The target was the CRISPR type III-B/RAMP module-associated protein Cmr5, from an Acidobacteriota bacterium.

Target sequence: MRNLAQKRARFALECVQEANRDLNETELEKFSSFAAGSPSVILQNGFGQALVFWLSKGKSRHLKVYDALGKWLKEQGFLKAFNADRRVELIEELCEMDQRKYLAAQKESLAFLEWYKRFANSNLGG

Starting nanobody, numbered sequentially along the chain: QVQLVESGGGLVQAGDSLRLSCAASGRTDSLLTMGWFRQAPGKERERVASIWIEYDSTDYADSVKGRFTISRDNAKRTLYLQMNTLKPEDTAVYYCAAKDDSGRLYWGQGTQVTVSS

This is the structural model for those sequences.
């Protein structure tokens, strides 16, 4: 049985392993660099604005971070659904959250990204 | 600060097995990942297998899945690659690699594996 911190770490590692399978070496290098700064984008710009920005830029590195968060937030019960074919639905659900739930989702996303960036930066690929 | 030395390469026939070893020395407690890469003549170096040490979580290239197994002996600070059902296309120089908690990447000198048909 794993506690929340262990579940968060394992899930983040699995998402990095998915990036290893999906991205070539050049893309992995850019992904690792982007992942390292991803918590700061949320802290400096706001949670919803960071997600909108990543979706609008749409490069593989942005979408990998976006999708990892969407999957994790769904796993943790913050989202009713997440589907990479309809990414905008994540933002739509956030817009409908009350303030308490929104701030909890933001806090959880930041905690997840600390593990995610650690694994992305220790990856041998890229 | 970290030295990696490969051994166990050689000339074998298709269908044979080999086990590669990578001895790690120096400040090995800071290592987060280790893995094996290979480079065939005229080709770019490619990742064969890797492991996140603390989590025993592994990745394999599609071309070796089911045939190769990466493992580690913590007490001996040794990384292994068990290579089963070898094919001529597995012929390459195999390199051990490791990455520490600062992102520094270390390479071994390589060991030749040649698989004849």
């Amino acid at each position: 049985m794993r506690n929340l911190a262990q579940k968060r770490a394992r899930f983040a590692l699995e998402c990095v392993q998915e990036a290893n399978r999906d991205l070539n070496e050049t893309e992995l290098e850019k992904f690792s660099s982007f992942a390292a700064g991803s918590p700061s984008v949320i802290l400096q710009n706001g949670f919803g604005q960071a997600l909108v920005f990543w979706l609008s830029k749409g490069k593989s590195r942005h979408l990998k971070v976006y999708d990892a968060l969407g999957k994790w937030l769904k796993e943790q019960g913050f989202l009713k659904a997440f589907n990479a074919d309809r990414r905008v639905e994540l933002i739509e659900e956030l817009c409908e959250m009350d303030q308490r739930k929104y701030l909890a989702a933001q806090k959880e996303s930041l905690a997840f990204l600390e593990w995610y960036k650690r694994f992305a930066n220790s990856n041998l690929g890229g | 600060q970290v030295q990696l030395v490969e051994s166990g390469g050689g000339l074998v026939q298709a269908g044979d097995s080999l086990r590669l070893s990578c001895a790690a020395s120096g400040r090995t407690d800071s290592l987060l990942t280790m893995g094996w890469f290979r480079q065939a003549p005229g080709k770019e170096r490619e990742r064969v297998a890797s492991i996140w040490i603390e989590y025993d979580s592994t990745d394999y290239a599609d071309s070796v899945k089911g045939r190769f197994t990466i493992s580690r002996d913590n007490a001996k600070r040794t990384l292994y690659l068990q290579m089963n059902t070898l094919k001529p296309e597995d012929t390459a120089v195999y390199y051990c690699a490791a990455k520490d908690d600062s992102g520094r990447l270390y390479w071994g000198q390589g060991t030749q594996v040649t698989v004849s048909s």

Every structure and binding effect described here was computed, and none was measured.

## Candidate 1: M34F, G35D, Y55F

The first candidate combined M34F and G35D in CDR1 with Y55F in CDR2, and it scored far below the starting design. Binder M34 and G35 had only grazed target L124, while Y55 had rested against target R10, L13 and F119. The mutant yielded no reliable pose, so the cost could not be divided among the added ring, the new charge and the missing hydroxyl.

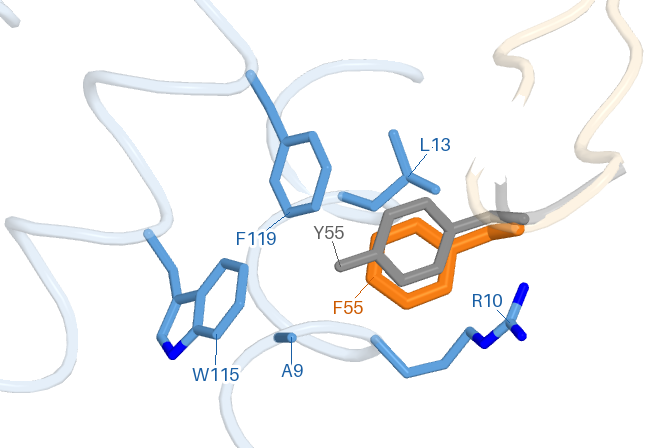
Y55F, overlaid on the earlier pose, with the old side chain in gray, the new one in orange and target A9, R10, L13, W115 and F119 in blue. In every panel, a dashed line is a polar contact in that particular model; the discussion ignores those that don't recur across predictions.

## Candidate 2: Y55A

Y55A alone was predicted to be strongly deleterious. Alanine cut the binder's tyrosine back to a methyl group, and the complex could no longer be modelled with confidence. The ring's cover over target L13 and F119 was probably an important hydrophobic anchor. The starting design remained the running best.

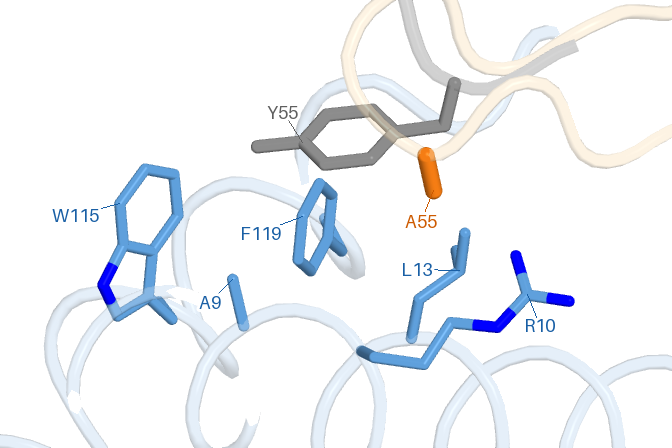
Y55A with target A9, R10, L13, W115 and F119.

## Candidate 3: S50D

S50D, in CDR2, scored above the starting design and became the running best. The serine had brushed target L124, and the aspartate did little more, lying loosely near target N20 and L124.

The larger changes were elsewhere. Binder R45 gained a salt bridge with target E25, and binder D59 gained one with target R21. Meanwhile, binder Y55 left target R10, S57 left target L13, and the T58 backbone lost its hydrogen bond to target Q17. The benefit may have come from a shifted fit that paired opposite charges.

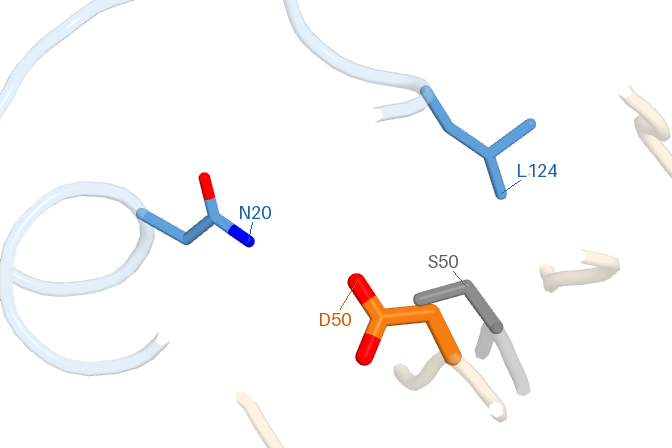
S50D with target N20 and L124.

## Candidate 4: M34I, W52L, K99L

Together, M34I, W52L and K99L scored far below the running best. Binder M34 was marginal to the interface, but W52 in CDR2 had spread across target L13, V16, F119 and N123. K99 in CDR3 had lain against target S122 and hydrogen-bonded to the backbone of target N123.

No dependable pose emerged. Leucine offers neither tryptophan's broad face nor lysine's amino group, so either loss could have contributed.

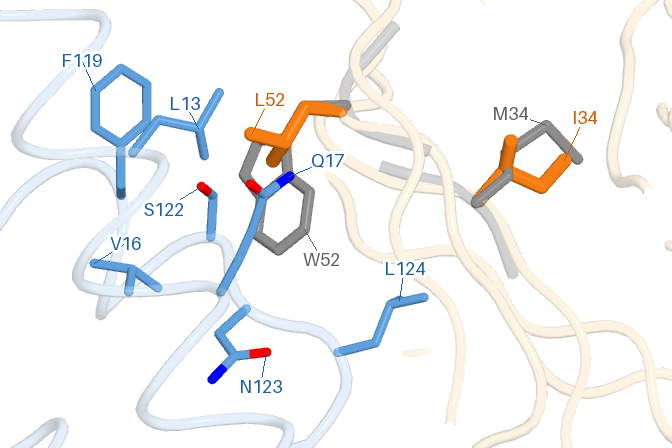
W52L and M34I, overlaid on the earlier pose, with target residues including L13, V16, F119 and L124.

## Candidate 5: D59E

Lengthening an acidic CDR2 side chain with D59E was predicted to be highly deleterious. Like the aspartate, the glutamate pressed against target Q17 and formed a salt bridge with target R21, although binder R45 lost its salt bridge with target E25. The extra methylene may have nudged the fit, but the local contacts did not explain so large a drop.

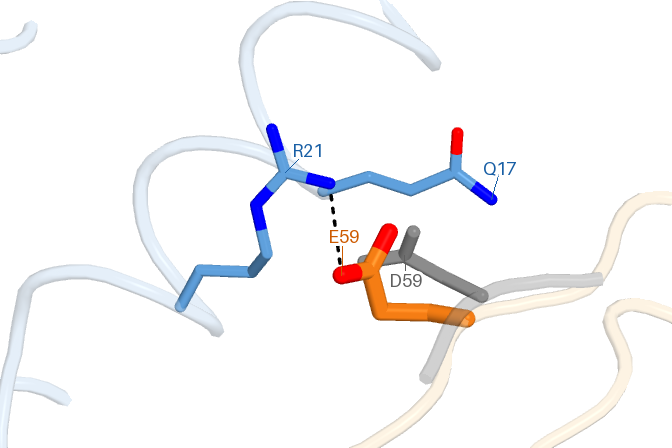
D59E with target Q17 and R21.

## Candidate 6: L32A, D100S, L105R

L32A in CDR1, with D100S and L105R in CDR3, was predicted to be beneficial, and all three were carried into the running best. Binder position 32 gave up most of its contact with target S122, and position 100 had no lasting contact before or after.

Binder L105 had only skimmed target L124, whereas the arginine hydrogen-bonded to the backbone of L124 and G126 in the target's C-terminal tail. Binder K99 also gained a hydrogen bond to the backbone of target N121 and packing against L124. Arginine's reach and hydrogen-bond donors suit exposed backbone carbonyls, making L105R a plausible contributor, though it was never tested alone.

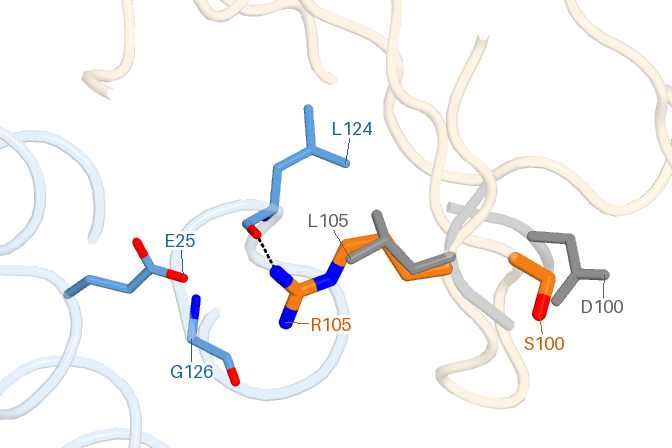
L105R and D100S with target E25, L124 and G126.

## Candidate 7: D101E

The CDR3 mutation D101E was predicted to be neutral and was not kept. Both acids made only glancing contact with target N121, which probably left room for either length. Binder S57 lost a hydrogen bond to target R10 at no apparent net cost.

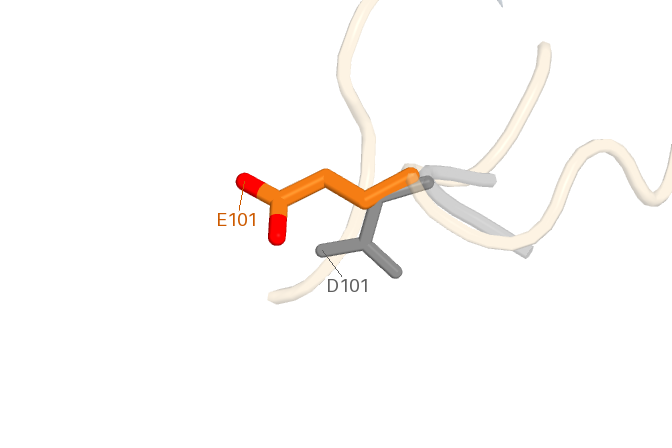
D101E, with no target residue near enough to draw.

## Candidate 8: T33L, D59E, A98V

A candidate carrying T33L, D59E and A98V scored well below the running best and had no trustworthy pose. Binder T33, in CDR1, had hydrogen-bonded to the backbone of target S122 and nestled against S122 and L124, and leucine lacks its hydroxyl. Binder A98 had hardly reached target L124, while D59 had engaged target Q17 and R21. Since D59E had already been costly alone, this result said little about the other two mutations.

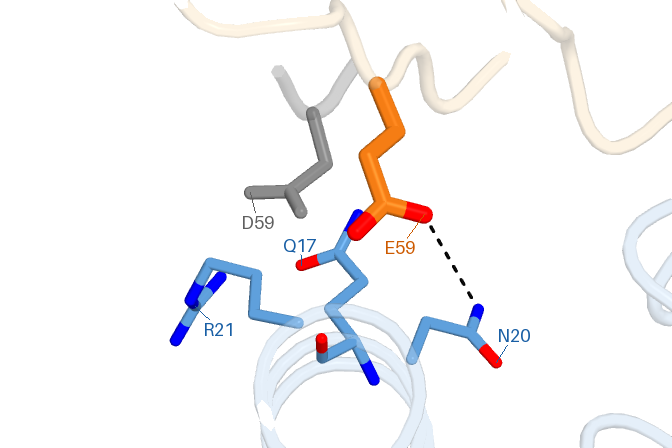
D59E with target Q17, N20 and R21.

## Candidate 9: W52I, S57H, D59E

Three CDR2 mutations, W52I, S57H and D59E, were together predicted to be severely deleterious. Binder W52 had covered target L13, V16, Q17, F119 and N123 and hydrogen-bonded to target S122. Binder S57 had hydrogen-bonded to target R10 and Q17, next to the salt bridge between binder D59 and target R21.

The mutant's placement was uncertain. Isoleucine seemed a poor substitute for a broad indole ring, but D59E again confounded the comparison.

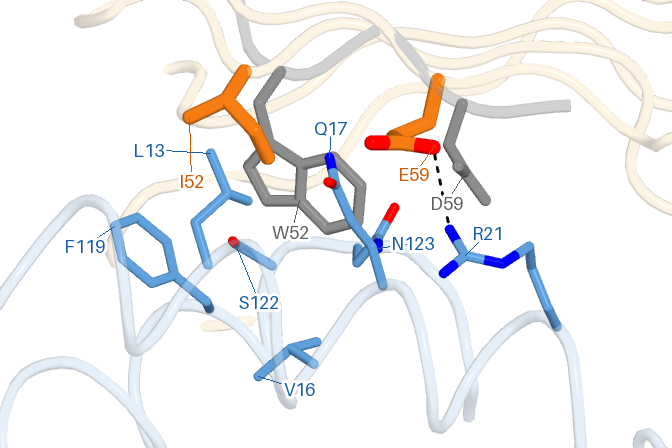
W52I and D59E with target residues including L13, V16, Q17, R21 and F119.

## Candidate 10: G35S, S57D, D59S

With G35S, S57D and D59S, the binder scored far below the running best. The mutations added a side chain close to target L124 and moved a negative charge from binder position 59 to 57. An aspartate there might have suited target R10, but serine at 59 could not keep the salt bridge with target R21. Without a credible pose, the cause stayed unresolved.

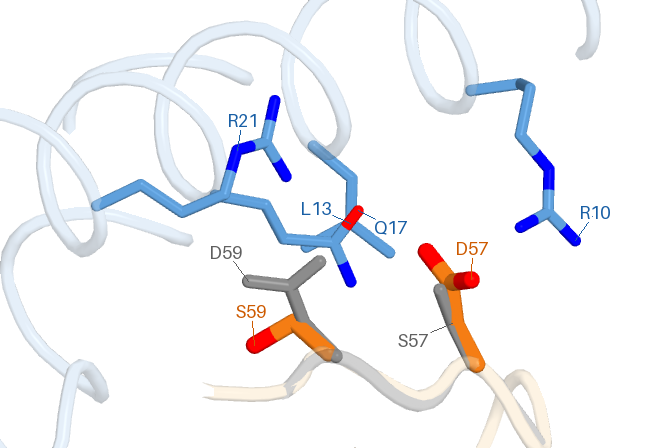
S57D and D59S, overlaid on the earlier pose, with target R10, L13, Q17 and R21.

## Candidate 11: D29S, D50S, D56G

Removing three aspartates through D29S, D50S and D56G scored above the running best, and this candidate took its place. Binder positions 29 and 56 had no persistent target contact in either form. The restored S50 settled against target L124, which the aspartate had only brushed.

Binder R47 replaced R45 as the salt-bridge partner of target E25. The binder's T58 backbone regained its hydrogen bond to target Q17, and D59 gained one to target N20. Binder W52 lost its hydrogen bond to target S122, and E54 its salt bridge with target R118.

A small neutral residue may sit more comfortably beside a leucine than a charge does. Yet S50D had scored well earlier, so the preference may have depended on the surrounding sequence, or the other two mutations may have supplied the gain.

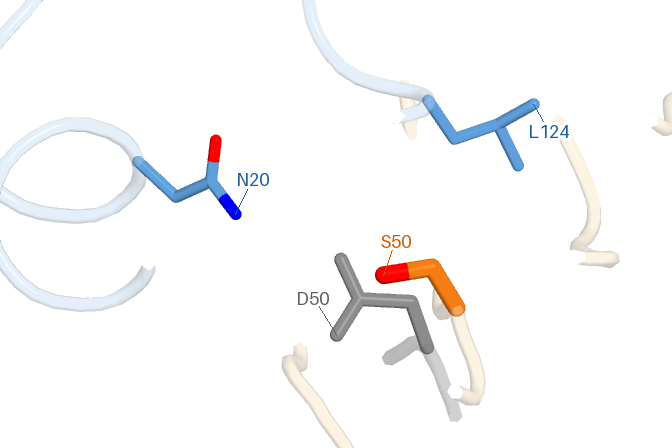
D50S with target N20 and L124.

## Candidate 12: A98R

A98R, in CDR3, was predicted to be deleterious and was set aside. Arginine made no more of target L124 than alanine had. Binder L31 gained packing against target R118 and F119, and binder D101 against R118, while binder D59 lost its packing against target Q17. The bulky side chain may have shifted the binder, and the added contacts did not translate into a predicted benefit.

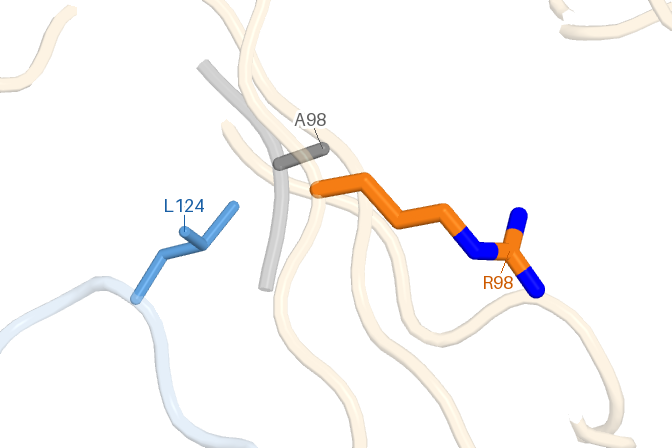
A98R with target L124.

## Candidate 13: W52F, D59V, G103L

The combination of W52F, D59V and G103L scored far below the running best, with no convincing pose. Phenylalanine kept an aromatic ring at binder position 52, but a smaller one for spanning target L13, V16, F119, S122 and N123. Valine could not reproduce the hydrogen bonds from binder D59 to target Q17 and N20. Binder G103 had merely skirted target N121, though leucine could have constrained CDR3. Any of these might have mattered.

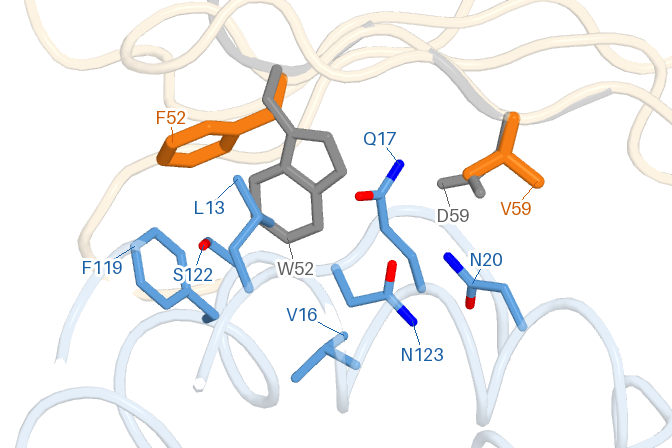
W52F and D59V, overlaid on the earlier pose, with target residues including L13, V16, Q17, N20 and F119.

## Candidate 14: T33I, Y55W, D101E

T33I, Y55W and D101E were jointly predicted to be strongly deleterious. Binder W55 extended the tyrosine's contacts with target L13 and F119 to A9, R10 and W115, and its backbone hydrogen-bonded to R10. Binder E101, where the aspartate had been peripheral, formed a salt bridge with target R118. Binder I33 leaned on target L124 but lost threonine's hydrogen bond to the backbone of target S122.

Elsewhere, binder R47 lost its salt bridge with target E25, and binder S50 and D59 lost their packing against target L124 and Q17, respectively. Gains on one side seemed to come at the expense of the other.

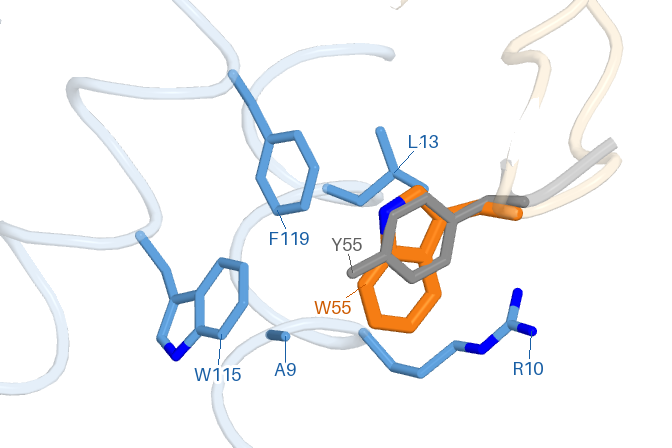
Y55W with target A9, R10, L13, W115 and F119.

## Candidate 15: Y55L

On its own, Y55L scored far below the running best. The leucine retained contact with target L13 and F119, added A9 and R10, and made a backbone hydrogen bond to R10. However, binder R47, S50 and D59 lost the same contacts as in the candidate containing Y55W.

That shared pattern suggested that tyrosine's particular shape filled this patch while keeping the rest of the binder seated. Hydrophobicity alone was apparently insufficient.

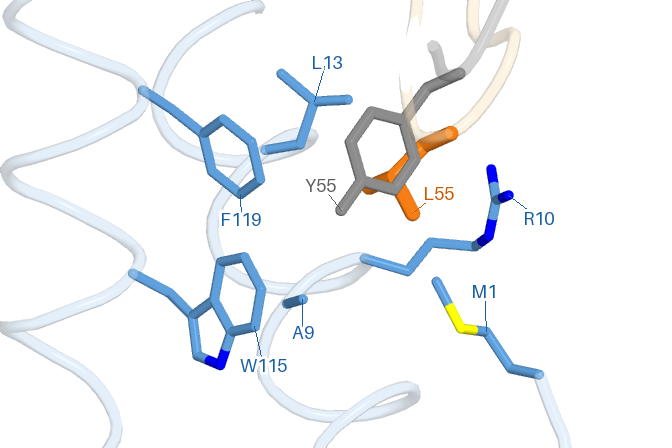
Y55L with target residues including A9, R10, L13, W115 and F119.

## Candidate 16: E54S, D59T, K99Y

A large deleterious effect was predicted for E54S, D59T and K99Y together, and the binder could not be placed reliably. Binder E54 had no stable target contact, but D59 had hydrogen-bonded to target Q17 and N20. Binder K99 had run along target S122 and L124 and hydrogen-bonded to the backbone of N121 and N123. Losing the carboxylate at 59 or the flexible donor at 99 was the likelier cause, though neither was isolated.

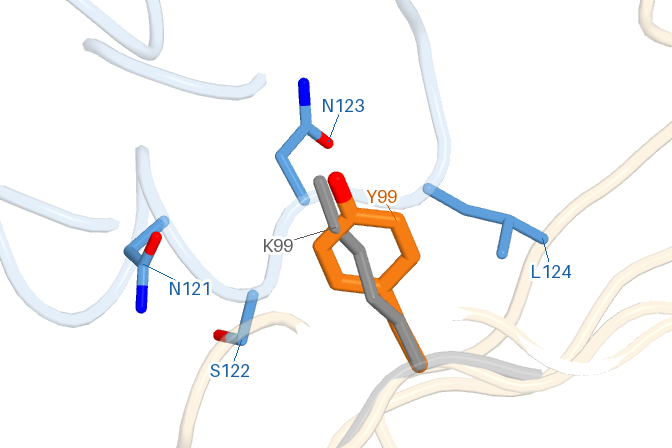
K99Y, overlaid on the earlier pose, with target N121, S122, N123 and L124.

## Candidate 17: S102D

S102D, in CDR3, scored about level with the running best and was not adopted. The backbone of binder S102 had hydrogen-bonded to target N121, whereas the aspartate made only slight contact with it. That bond therefore appeared to contribute little.

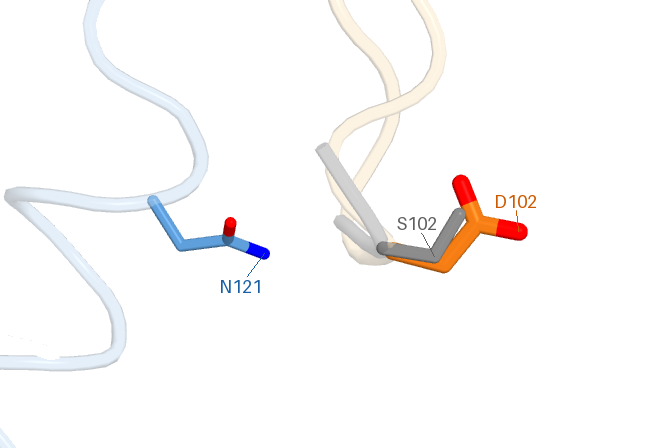
S102D with target N121.

## Candidate 18: R104E

Reversing a CDR3 charge with R104E was predicted to be neutral, leaving the running best unchanged. Neither side chain held a steady contact with the target, which probably explained the tolerance.

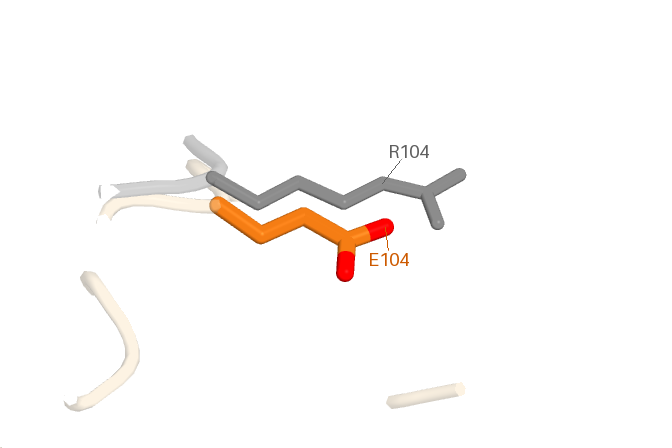
R104E, with no target residue within drawing range.

## The resulting design

The overall best was candidate 11, which carried D29S, L32A, D56G, D100S and L105R, with position 50 back at serine. It scored far above the starting design, and its interface was predicted with confidence.

Final sequence: QVQLVESGGGLVQAGDSLRLSCAASGRTSSLATMGWFRQAPGKERERVASIWIEYGSTDYADSVKGRFTISRDNAKRTLYLQMNTLKPEDTAVYYCAAKSDSGRRYWGQGTQVTVSS

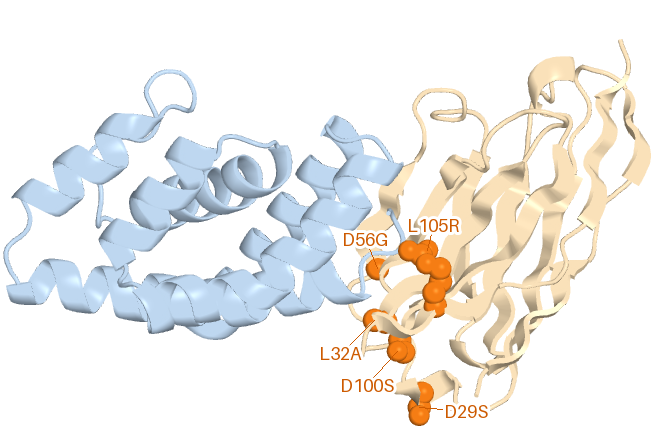
The final complex, with the target in pale blue, the binder in pale orange and side chains that differ from the start as orange spheres.

## What the predictions favored

On the target's helical patch of L13, V16 and F119, the predictions favored the binder's aromatic pair, W52 and Y55. Alanine and leucine at 55 were each very costly alone, while the evidence for tryptophan at 52 came only from combined mutations. Beside that patch, target Q17 and N20 were best met by a short acid at binder position 59, supported by the T58 backbone. Even glutamate scored far below aspartate there. Framework R47 supplied a positive partner for target E25.

Along the target's C-terminal stretch, from N121 to G126, the favored designs offered hydrogen bonds to the backbone, through a small hydroxyl at binder T33 and long basic side chains at K99 and R105. Binder F37, S50 and A97 helped enclose target L124. Positions 101, 102 and 104 tolerated the acidic substitutions tried but gained nothing from them.

The predictions argued against reshaping the aromatic pair, replacing D59, placing arginine at 98, or trading the donors at 33 and 99 for bulkier hydrophobic or aromatic residues, although those last changes were never isolated. Extra local contacts were not favored when the rest of the interface loosened.